The target is a bacterial DUF4258 domain-containing protein.

Target sequence: MQTDDIENCILNGEILEEYLDDYPYCSYLILGLTTKSEKLHVVCGIGDNKLWIITAYFPSLDKWDNNFKERKEQ

Starting antibody Fv, numbered sequentially along each chain: VH: QVQLVQSGAEVKKPGSSVKVSCKASGYTNGVRYIHWVRQAPGQGLEWMGEILADNDKTDYNQRFKGRVTITADESTSTAYMELSSLRSEDTAVYYCARGPHFPGRSFDIWGQGTLVTVSS VL: DIVMTQTPLSLSVTPGQPASISCRSSQSLLFYFGNSLLHWYLQKPGQSPQLLIYEASNRFSGVPDRFSGSGSGTDFTLKISRVEAEDVGVYYCMQGLQLPYTFGQGTKLEIK

The two are predicted to dock like this:
């Protein structure tokens, strides 16, 4: 996973979850694609006119549905 | 409002293991870092390790040299800390605490603590 | 490991008087954008720790404004402008810059 993959995910992805009680800034879970069209989750925050990359990972079907948009309940 | 509720007190013999649970209740969306901190009787606080629930990434205080294992089960909103090869000096109150997604930041919610007593 | 040193270790204060607690780190805690990853907690008798101040000077939600934090780099101070009976407990600083995260030894605050 490279910087270009994370940038592509953030720029062209969608926000799945908002963590409005996070600090020092709010943070967001974004679903997008790598430059090779692989599904990617990025957690990022926005504050002080900066974008903060917290973590990035390839989502697992153990925890997420087939579209990687909704958490599994079981 | 999120609360962290820990399992009850335990009495263990030297050489055994203990596994303490930490369940997040209430609004649990985005369970972030869960940290484990212990406090021996009359002593200060000692950070043991952390897990980021999003991807199960763990980091440990090397002082424990592989005796500590931290896991999370998102389906039950529960984190676990297991400490193996117990010694009498491991007698302490063990706390779980939540931190934000941003690493190295403060712990805003703490569990009630779990007393683990190691004696023969 | 970054060593966190608190002074004093014990403090006895008359109600309504100010209190000041120092925390010194063995290495700079300066992070990006001038932030220092230094946090203050209060542990009241028989309770879990609670967050007071994050990133040196930011008061956590619900913390009274008589609490203030200051400092940067290696030297930090927690001040209580007017101590109240509910402020009794042990105050800890913690650094979050480098693993393992480490706490100061604690400062016990008592009422005279």
């Amino acid at each position: 996973m490279q910087t270009d993959d994370i940038e592509n995910c953030i720029l062209n992805g969608e926000i799945l979850e908002e963590y409005l009680d996070d600090y020092p800034y709010c943070s967001y879970l974004i679903l997008g694609l790598t430059t090779k069209s692989e599904k990617l989750h990025v957690v990022c925050g926005i504050g002080d006119n900066k974008l903060w990359i917290i973590t990035a990972y390839f989502p697992s079907l153990d925890k997420w549905d087939n579209n990687f948009k909704e958490r599994k309940e079981q | 409002q999120v609360q962290l509720v820990q399992s009850g007190a335990e009495v263990k013999k030297p050489g055994s293991s203990v596994k303490v649970s930490c369940k997040a209740s209430g609004y649990t969306n985005g369970v972030r870092y869960i940290h484990w901190v212990r406090q021996a009787p009359g002593q200060g606080l000692e950070w043991m390790g952390e897990i980021l629930a999003d991807n199960d990434k763990t980091d440990y205080n090397q002082r424990f040299k592989g005796r500590v294992t931290i896991t999370a089960d998102e389906s039950t909103s529960t984190a676990y800390m297991e400490l193996s090869s117990l010694r009498s000096e491991d007698t302490a109150v063990y706390y779980c605490a939540r931190g934000p997604h941003f690493p190295g930041r403060s712990f805003d919610i703490w569990g009630q603590g779990t007393l683990v007593t190691v004696s023969s | 490991d970054i060593v966190m040193t608190q002074t004093p270790l014990s403090l006895s204060v008359t109600p309504g008087q100010p209190a000041s607690i120092s925390c010194r780190s063995s290495q700079s805690l300066l992070f990006y954008f001038g932030n220092s990853l230094l946090h203050w907690y209060l542990q009241k008798p028989g309770q879990s720790p609670q967050l007071l101040i994050y990133e040196a000077s930011n008061r956590f939600s619900g913390v009274p404004d008589r609490f203030s934090g200051s400092g940067s780099g290696t030297d930090f101070t927690l001040k209580i402008s007017r101590v109240e009976a509910e402020d009794v407990g042990v105050y800890y600083c913690m650094q979050g810059l480098q693993l393992p995260y480490t706490f100061g030894q604690g400062t016990k605050l008592e009422i005279k």

All structures and binding changes here come from a computational model that judges predicted interfaces, and none is measured.

## Mutant 1: VH His101

If the binder is given VH histidine 101 to tryptophan, it will likely bind the target worse. In the starting design, this CDR-H3 histidine rests against target Tyr19, Val43 and Ile54 and hydrogen bonds to Asp22 and Ser27. Tryptophan yields no reliable pose, perhaps because its larger ring cannot fit while meeting those polar partners. The starting design remains the incumbent.

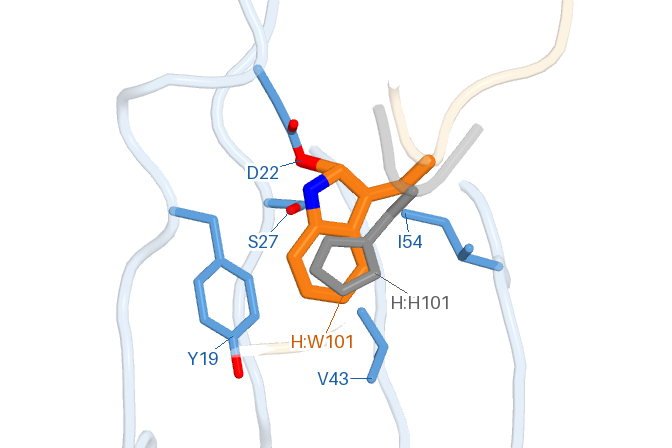
VH histidine 101 to tryptophan near target Tyr19, Asp22 and Ser27, with the old side chain gray, the new one orange and target residues blue. These views use one predicted model apiece and draw its polar contacts as dashes; only those that persist from model to model count as bonds in the text.

## Mutant 2: VL Tyr32

By the model's reckoning, the VL tyrosine 32 to serine mutant is a stronger binder than the incumbent. The CDR-L1 tyrosine leans on target Trp52, which serine only grazes, so the local contacts do not explain the gain. Elsewhere, VH Arg32 picks up target Tyr19, and packing against target Asp22 passes from VH Phe102 to VH His101. The serine is carried forward.

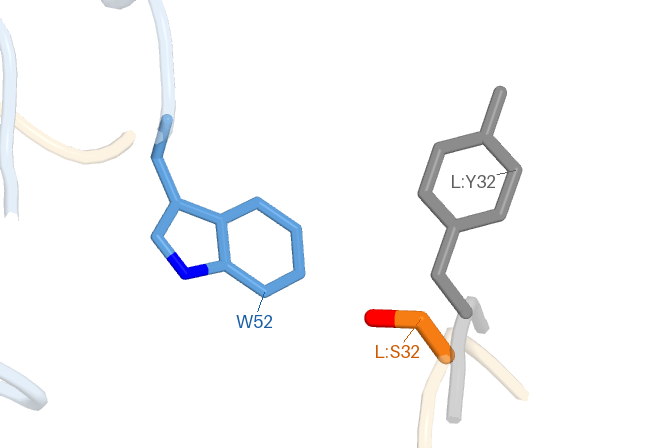
VL tyrosine 32 to serine beside target Trp52.

## Mutant 3: VH Arg32 and Phe102

The mutant combining VH arginine 32 to aspartate with VH phenylalanine 102 to methionine is predicted to be a far weaker binder than the incumbent. Arg32 in CDR-H1 forms salt bridges with target Asp21 and Asp22, while Phe102 in CDR-H3 nestles among target Tyr23, Pro24, Tyr25, Trp52 and Ile54. The model cannot place the mutant with confidence. Charge repulsion and lost aromatic packing are both plausible causes, and this pair cannot separate them.

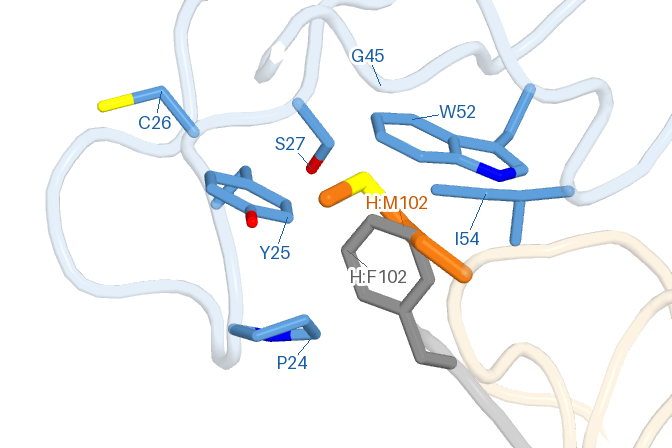
VH phenylalanine 102 to methionine among target Pro24, Tyr25, Trp52 and Ile54.

## Mutant 4: VH Arg105

Now, when it comes to VH arginine 105 to leucine, predicted binding gets much worse. This CDR-H3 arginine lies along target Tyr23 and Pro24, and with leucine no dependable pose emerges. A shorter, branched, uncharged side chain seems a poor substitute here, even though the arginine has no salt bridge to the target.

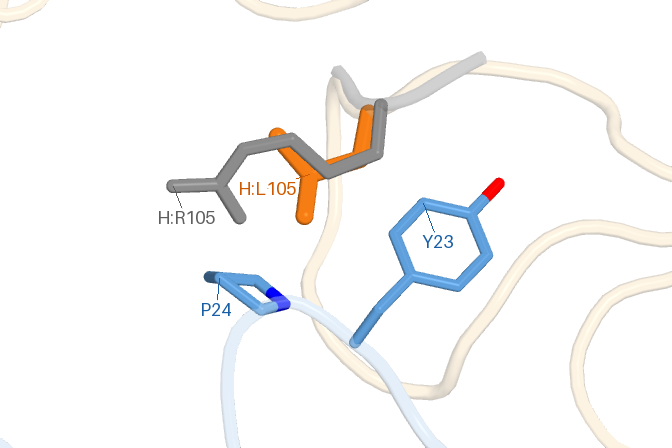
VH arginine 105 to leucine beside target Tyr23 and Pro24.

## Mutant 5: VH Ala53 and VL Phe33

Given VH alanine 53 to aspartate and VL phenylalanine 33 to asparagine, the binder is expected to bind better. In CDR-H2, Asp53 keeps alanine's backbone hydrogen bond to target Lys63 and adds salt bridges to Lys63 and Arg71. In CDR-L1, Asn33 still touches target Trp52 but gives up phenylalanine's contact with Lys50. Placing an acid beside basic residues makes chemical sense, though this mutant alone cannot divide the credit. Both mutations join the incumbent.

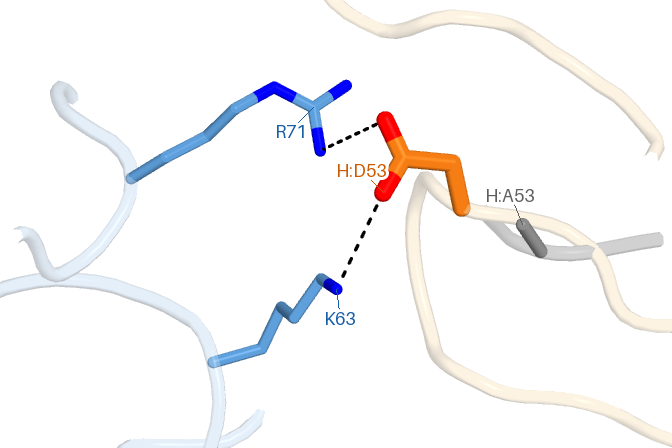
VH alanine 53 to aspartate near target Lys63 and Arg71.

## Mutant 6: VH Asp53

The model rates the VH aspartate 53 to isoleucine mutant a weaker binder than the incumbent. The backbone hydrogen bond to target Lys63 survives, but a hydrocarbon side chain cannot keep the salt bridges to Lys63 and Arg71. With VL Asn33 unchanged, this suggests that the aspartate contributes in its own right, and it stays.

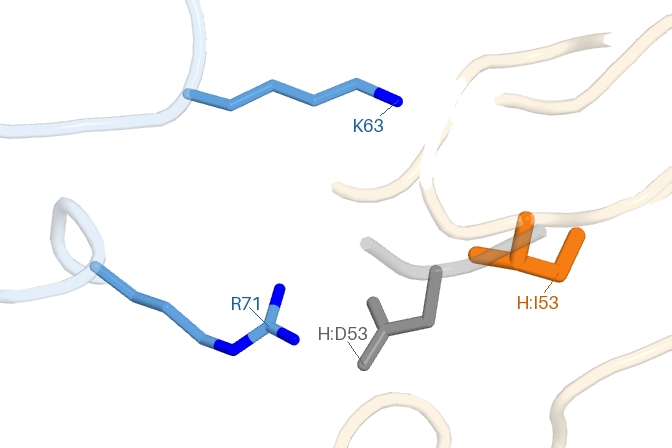
VH aspartate 53 to isoleucine near target Lys63 and Arg71.

## Mutant 7: VH Asp54 and Pro100

The mutant carrying VH aspartate 54 to tryptophan and VH proline 100 to valine is a far weaker predicted binder than the incumbent. Asp54 in CDR-H2 touches target Tyr57 and makes a backbone hydrogen bond to Trp64. Tryptophan loses that bond but spreads over target Tyr19, Val43, Thr55 and Tyr57, hydrogen bonding to Tyr19. In CDR-H3, valine meets target Tyr23 as proline does.

Meanwhile, VH Asn29 loses its hydrogen bond to target Glu18, and VH Arg32 its salt bridge to target Asp22. The new packing may come at the expense of CDR-H1, although either mutation could be responsible.

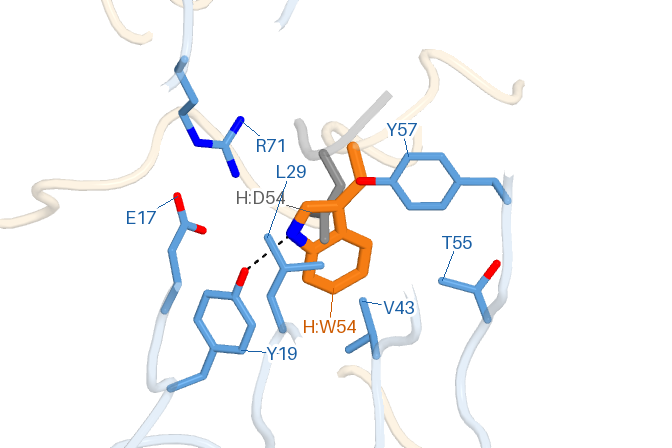
VH aspartate 54 to tryptophan among target Tyr19, Val43, Thr55 and Tyr57.

## Mutant 8: VH Arg32

When it comes to VH arginine 32 to lysine, modelled binding gets worse. Lysine keeps the packing against target Tyr19 and Asp22 and the salt bridges to Asp21 and Asp22, and even adds a hydrogen bond to the Asp21 backbone. The contacts do not account for the drop, but positive charge alone is apparently not enough.

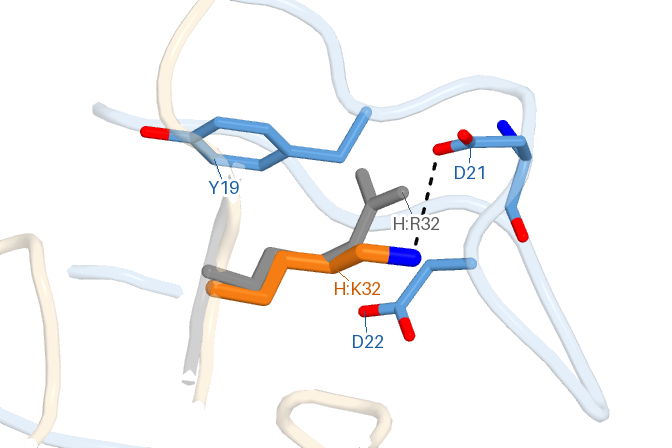
VH arginine 32 to lysine near target Tyr19, Asp21 and Asp22.

## Mutant 9: VH Arg32

If the binder instead gets VH arginine 32 to tyrosine, it is predicted to bind about as well as the incumbent. Tyrosine replaces the salt bridges with a hydrogen bond to target Asp21 and lies against Tyr19, Asp21 and Asp22. Elsewhere, VH Asp53 loses its salt bridges, while VH Leu52 and Asn55 gain contacts with target Thr55. A flat side chain with a polar tip seems able to stand in for arginine, but with no clear gain, Arg32 stays.

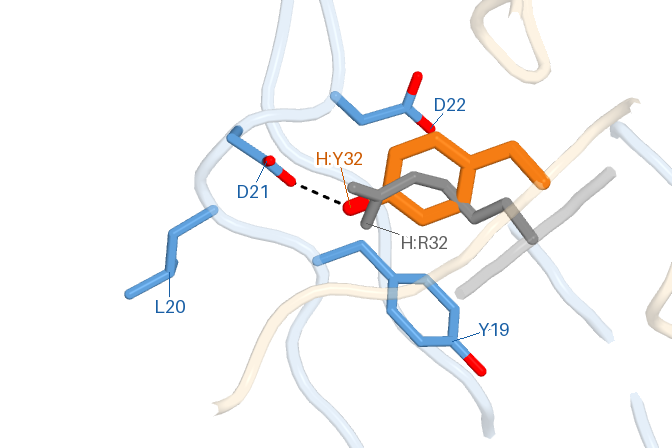
VH arginine 32 to tyrosine near target Tyr19, Asp21 and Asp22.

## Mutant 10: VH Arg32

By the model's reckoning, the VH arginine 32 to leucine mutant is a much weaker binder than the incumbent. Leucine retains only the contact with target Tyr19 and offers nothing to Asp21 or Asp22. Taken with lysine and tyrosine, this suggests that the position needs a hydrogen bond donor that reaches the acidic loop, preferably on a planar group.

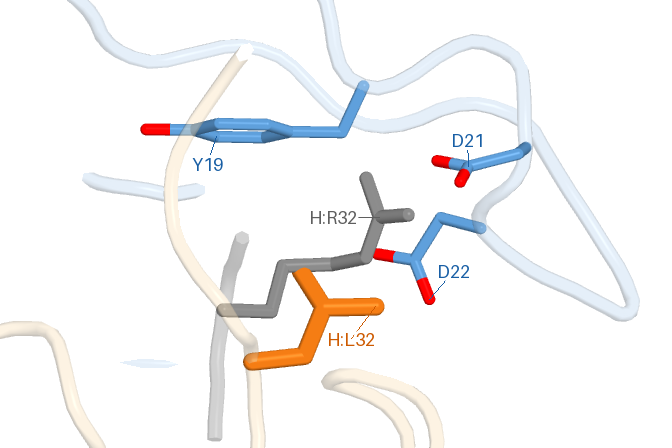
VH arginine 32 to leucine near target Tyr19, Asp21 and Asp22.

## Mutant 11: VH Phe102

The VH phenylalanine 102 to isoleucine mutant is computed to be a weaker binder than the incumbent. The phenyl ring spans the target loop from Asp22 to Tyr25 and the strand residues Ser27, Gly45, Trp52 and Ile54. Isoleucine reaches only Pro24 and Tyr25. It is hydrophobic too, but probably too short to fill this site.

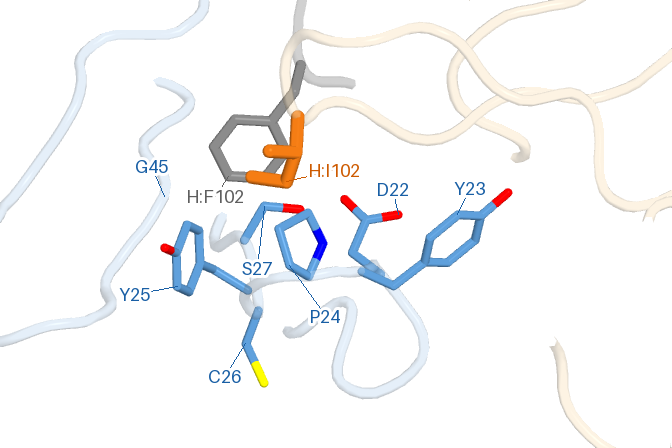
VH phenylalanine 102 to isoleucine among target Tyr23, Pro24, Tyr25, Ser27 and Gly45.

## Mutant 12: VH Asp54

Now, with VH aspartate 54 to alanine, predicted binding gets better. Alanine keeps the packing against target Tyr57 and the backbone hydrogen bond to Trp64, and adds a backbone hydrogen bond to Tyr57. A small neutral side chain may let the CDR-H2 main chain settle against this strand. Although VH Asp53 loses its salt bridge to target Lys63, the mutant becomes the incumbent.

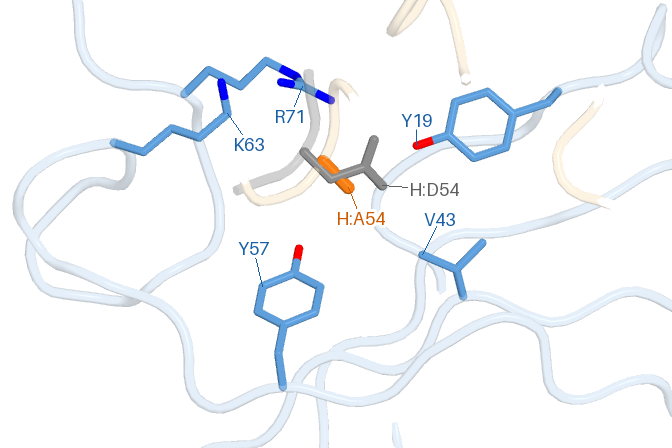
VH aspartate 54 to alanine near target Tyr57, Lys63 and Arg71.

## Mutant 13: VH Ser106

If the binder is given VH serine 106 to glycine, the model expects it to bind better. This CDR-H3 position loses its side-chain hydrogen bond to target Tyr23 but keeps the backbone one. VH Arg105 gains packing against that tyrosine, VH Gly30 gains a backbone hydrogen bond to target Tyr19, and VH Asp53 recovers its salt bridge to target Lys63. Glycine may give the loop room to seat better, and it is carried forward.

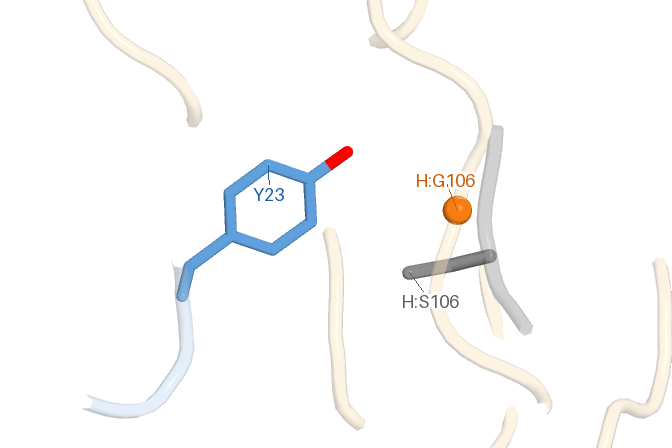
VH serine 106 to glycine beside target Tyr23.

## Mutant 14: VH Asn29

In the model's estimate, the VH asparagine 29 to tyrosine mutant is a far weaker binder than the incumbent. Asn29 in CDR-H1 sits against target Glu17 and Tyr19 and hydrogen bonds to the Glu18 backbone. Tyrosine makes no lasting contact, and VH Gly30 and Arg32 both let go of target Tyr19. The bulky ring probably unsettles this stretch of the loop.

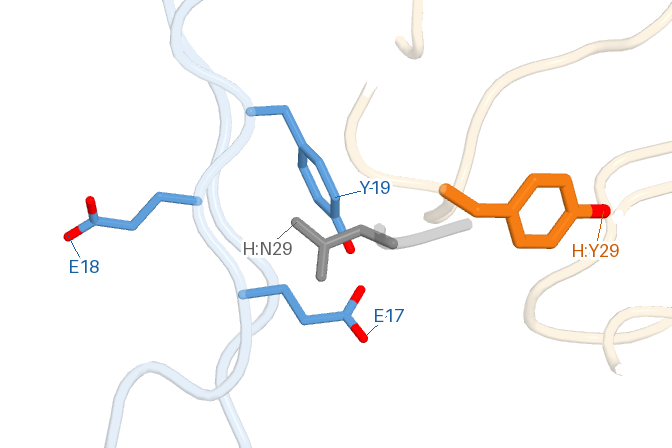
VH asparagine 29 to tyrosine near target Glu17, Glu18 and Tyr19.

## Mutant 15: VH Leu52 and Pro100

The mutant pairing VH leucine 52 to tryptophan with VH proline 100 to tyrosine is predicted to bind far more weakly than the incumbent. Leu52 in CDR-H2 rests on target Thr55, and Pro100 on target Tyr23. With both enlarged, the model finds no convincing arrangement. Crowding or the loss of proline's rigidity could explain it, but neither mutation is tested alone.

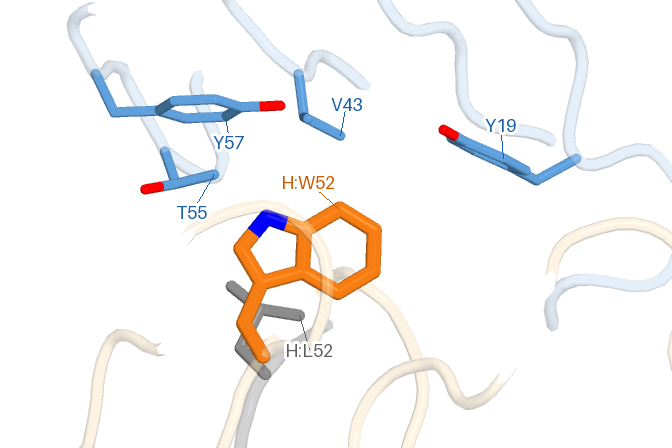
VH leucine 52 to tryptophan near target Tyr19, Val43, Thr55 and Tyr57.

## Mutant 16: VH Arg105

As for VH arginine 105 to lysine, computed binding gets worse. Lysine still lies against target Tyr23 and Pro24, but other links drop away: VH Gly30 to target Tyr19, VH Asp53's salt bridge to target Lys63, and VL Asn33 to target Tyr25. Since lysine costs less than leucine did earlier, length and charge may help, with arginine's flat guanidinium adding something more.

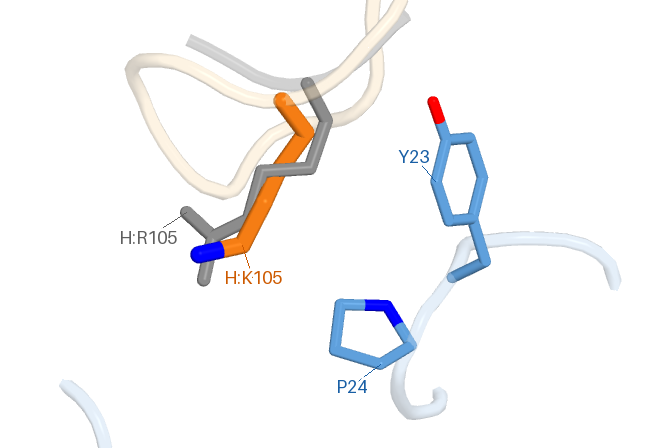
VH arginine 105 to lysine beside target Tyr23 and Pro24.

## What this target wants

The best design is mutant 13, which carries VH Asp53, Ala54 and Gly106 with VL Ser32 and Asn33. It is predicted to bind far better than the start, and its modelled interface is confident.

Final sequence: VH: QVQLVQSGAEVKKPGSSVKVSCKASGYTNGVRYIHWVRQAPGQGLEWMGEILDANDKTDYNQRFKGRVTITADESTSTAYMELSSLRSEDTAVYYCARGPHFPGRGFDIWGQGTLVTVSS VL: DIVMTQTPLSLSVTPGQPASISCRSSQSLLFSNGNSLLHWYLQKPGQSPQLLIYEASNRFSGVPDRFSGSGSGTDFTLKISRVEAEDVGVYYCMQGLQLPYTFGQGTKLEIK

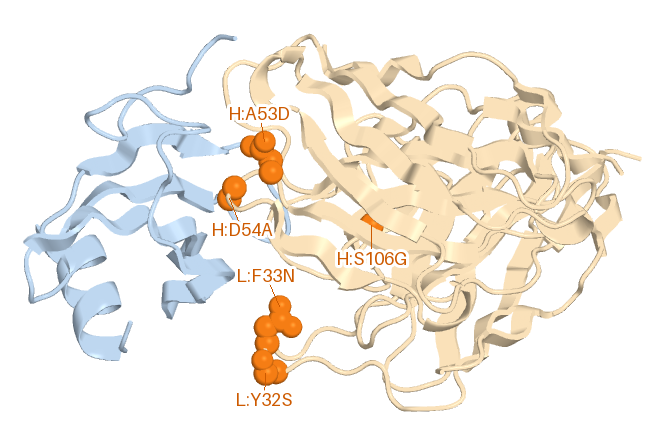
The final complex, with the target pale blue, the binder pale orange and side chains that differ from the start as orange spheres.

The predictions favor a CDR-H3 fitted closely to the target loop around Tyr23 and the neighboring strands. That means histidine at VH 101 for packing and hydrogen bonds, an aromatic ring at VH 102, arginine at VH 105 and glycine at VH 106.

In CDR-H1, they favor a compact asparagine at VH 29, and arginine or tyrosine at VH 32 facing target Asp21 and Asp22. In CDR-H2, they favor an acid at VH 53 facing target Lys63 and Arg71, and a small neutral residue at VH 54 against target Tyr57. Small polar residues suit CDR-L1 near target Trp52, with firmer evidence for VL Ser32 than for VL Asn33.

The model disfavors bulky rings at VH 29 and 101, the branched aliphatic residues tried at VH 32, 53, 102 and 105, and lysine in place of arginine at VH 32 or 105. Tryptophan at VH 52 or 54, replacement of VH Pro100 and an acid at VH 32 also look risky, though each appears only in a double mutant. Extra contacts at one position are no guarantee of better predicted binding, so check what each mutation does to the rest of the interface.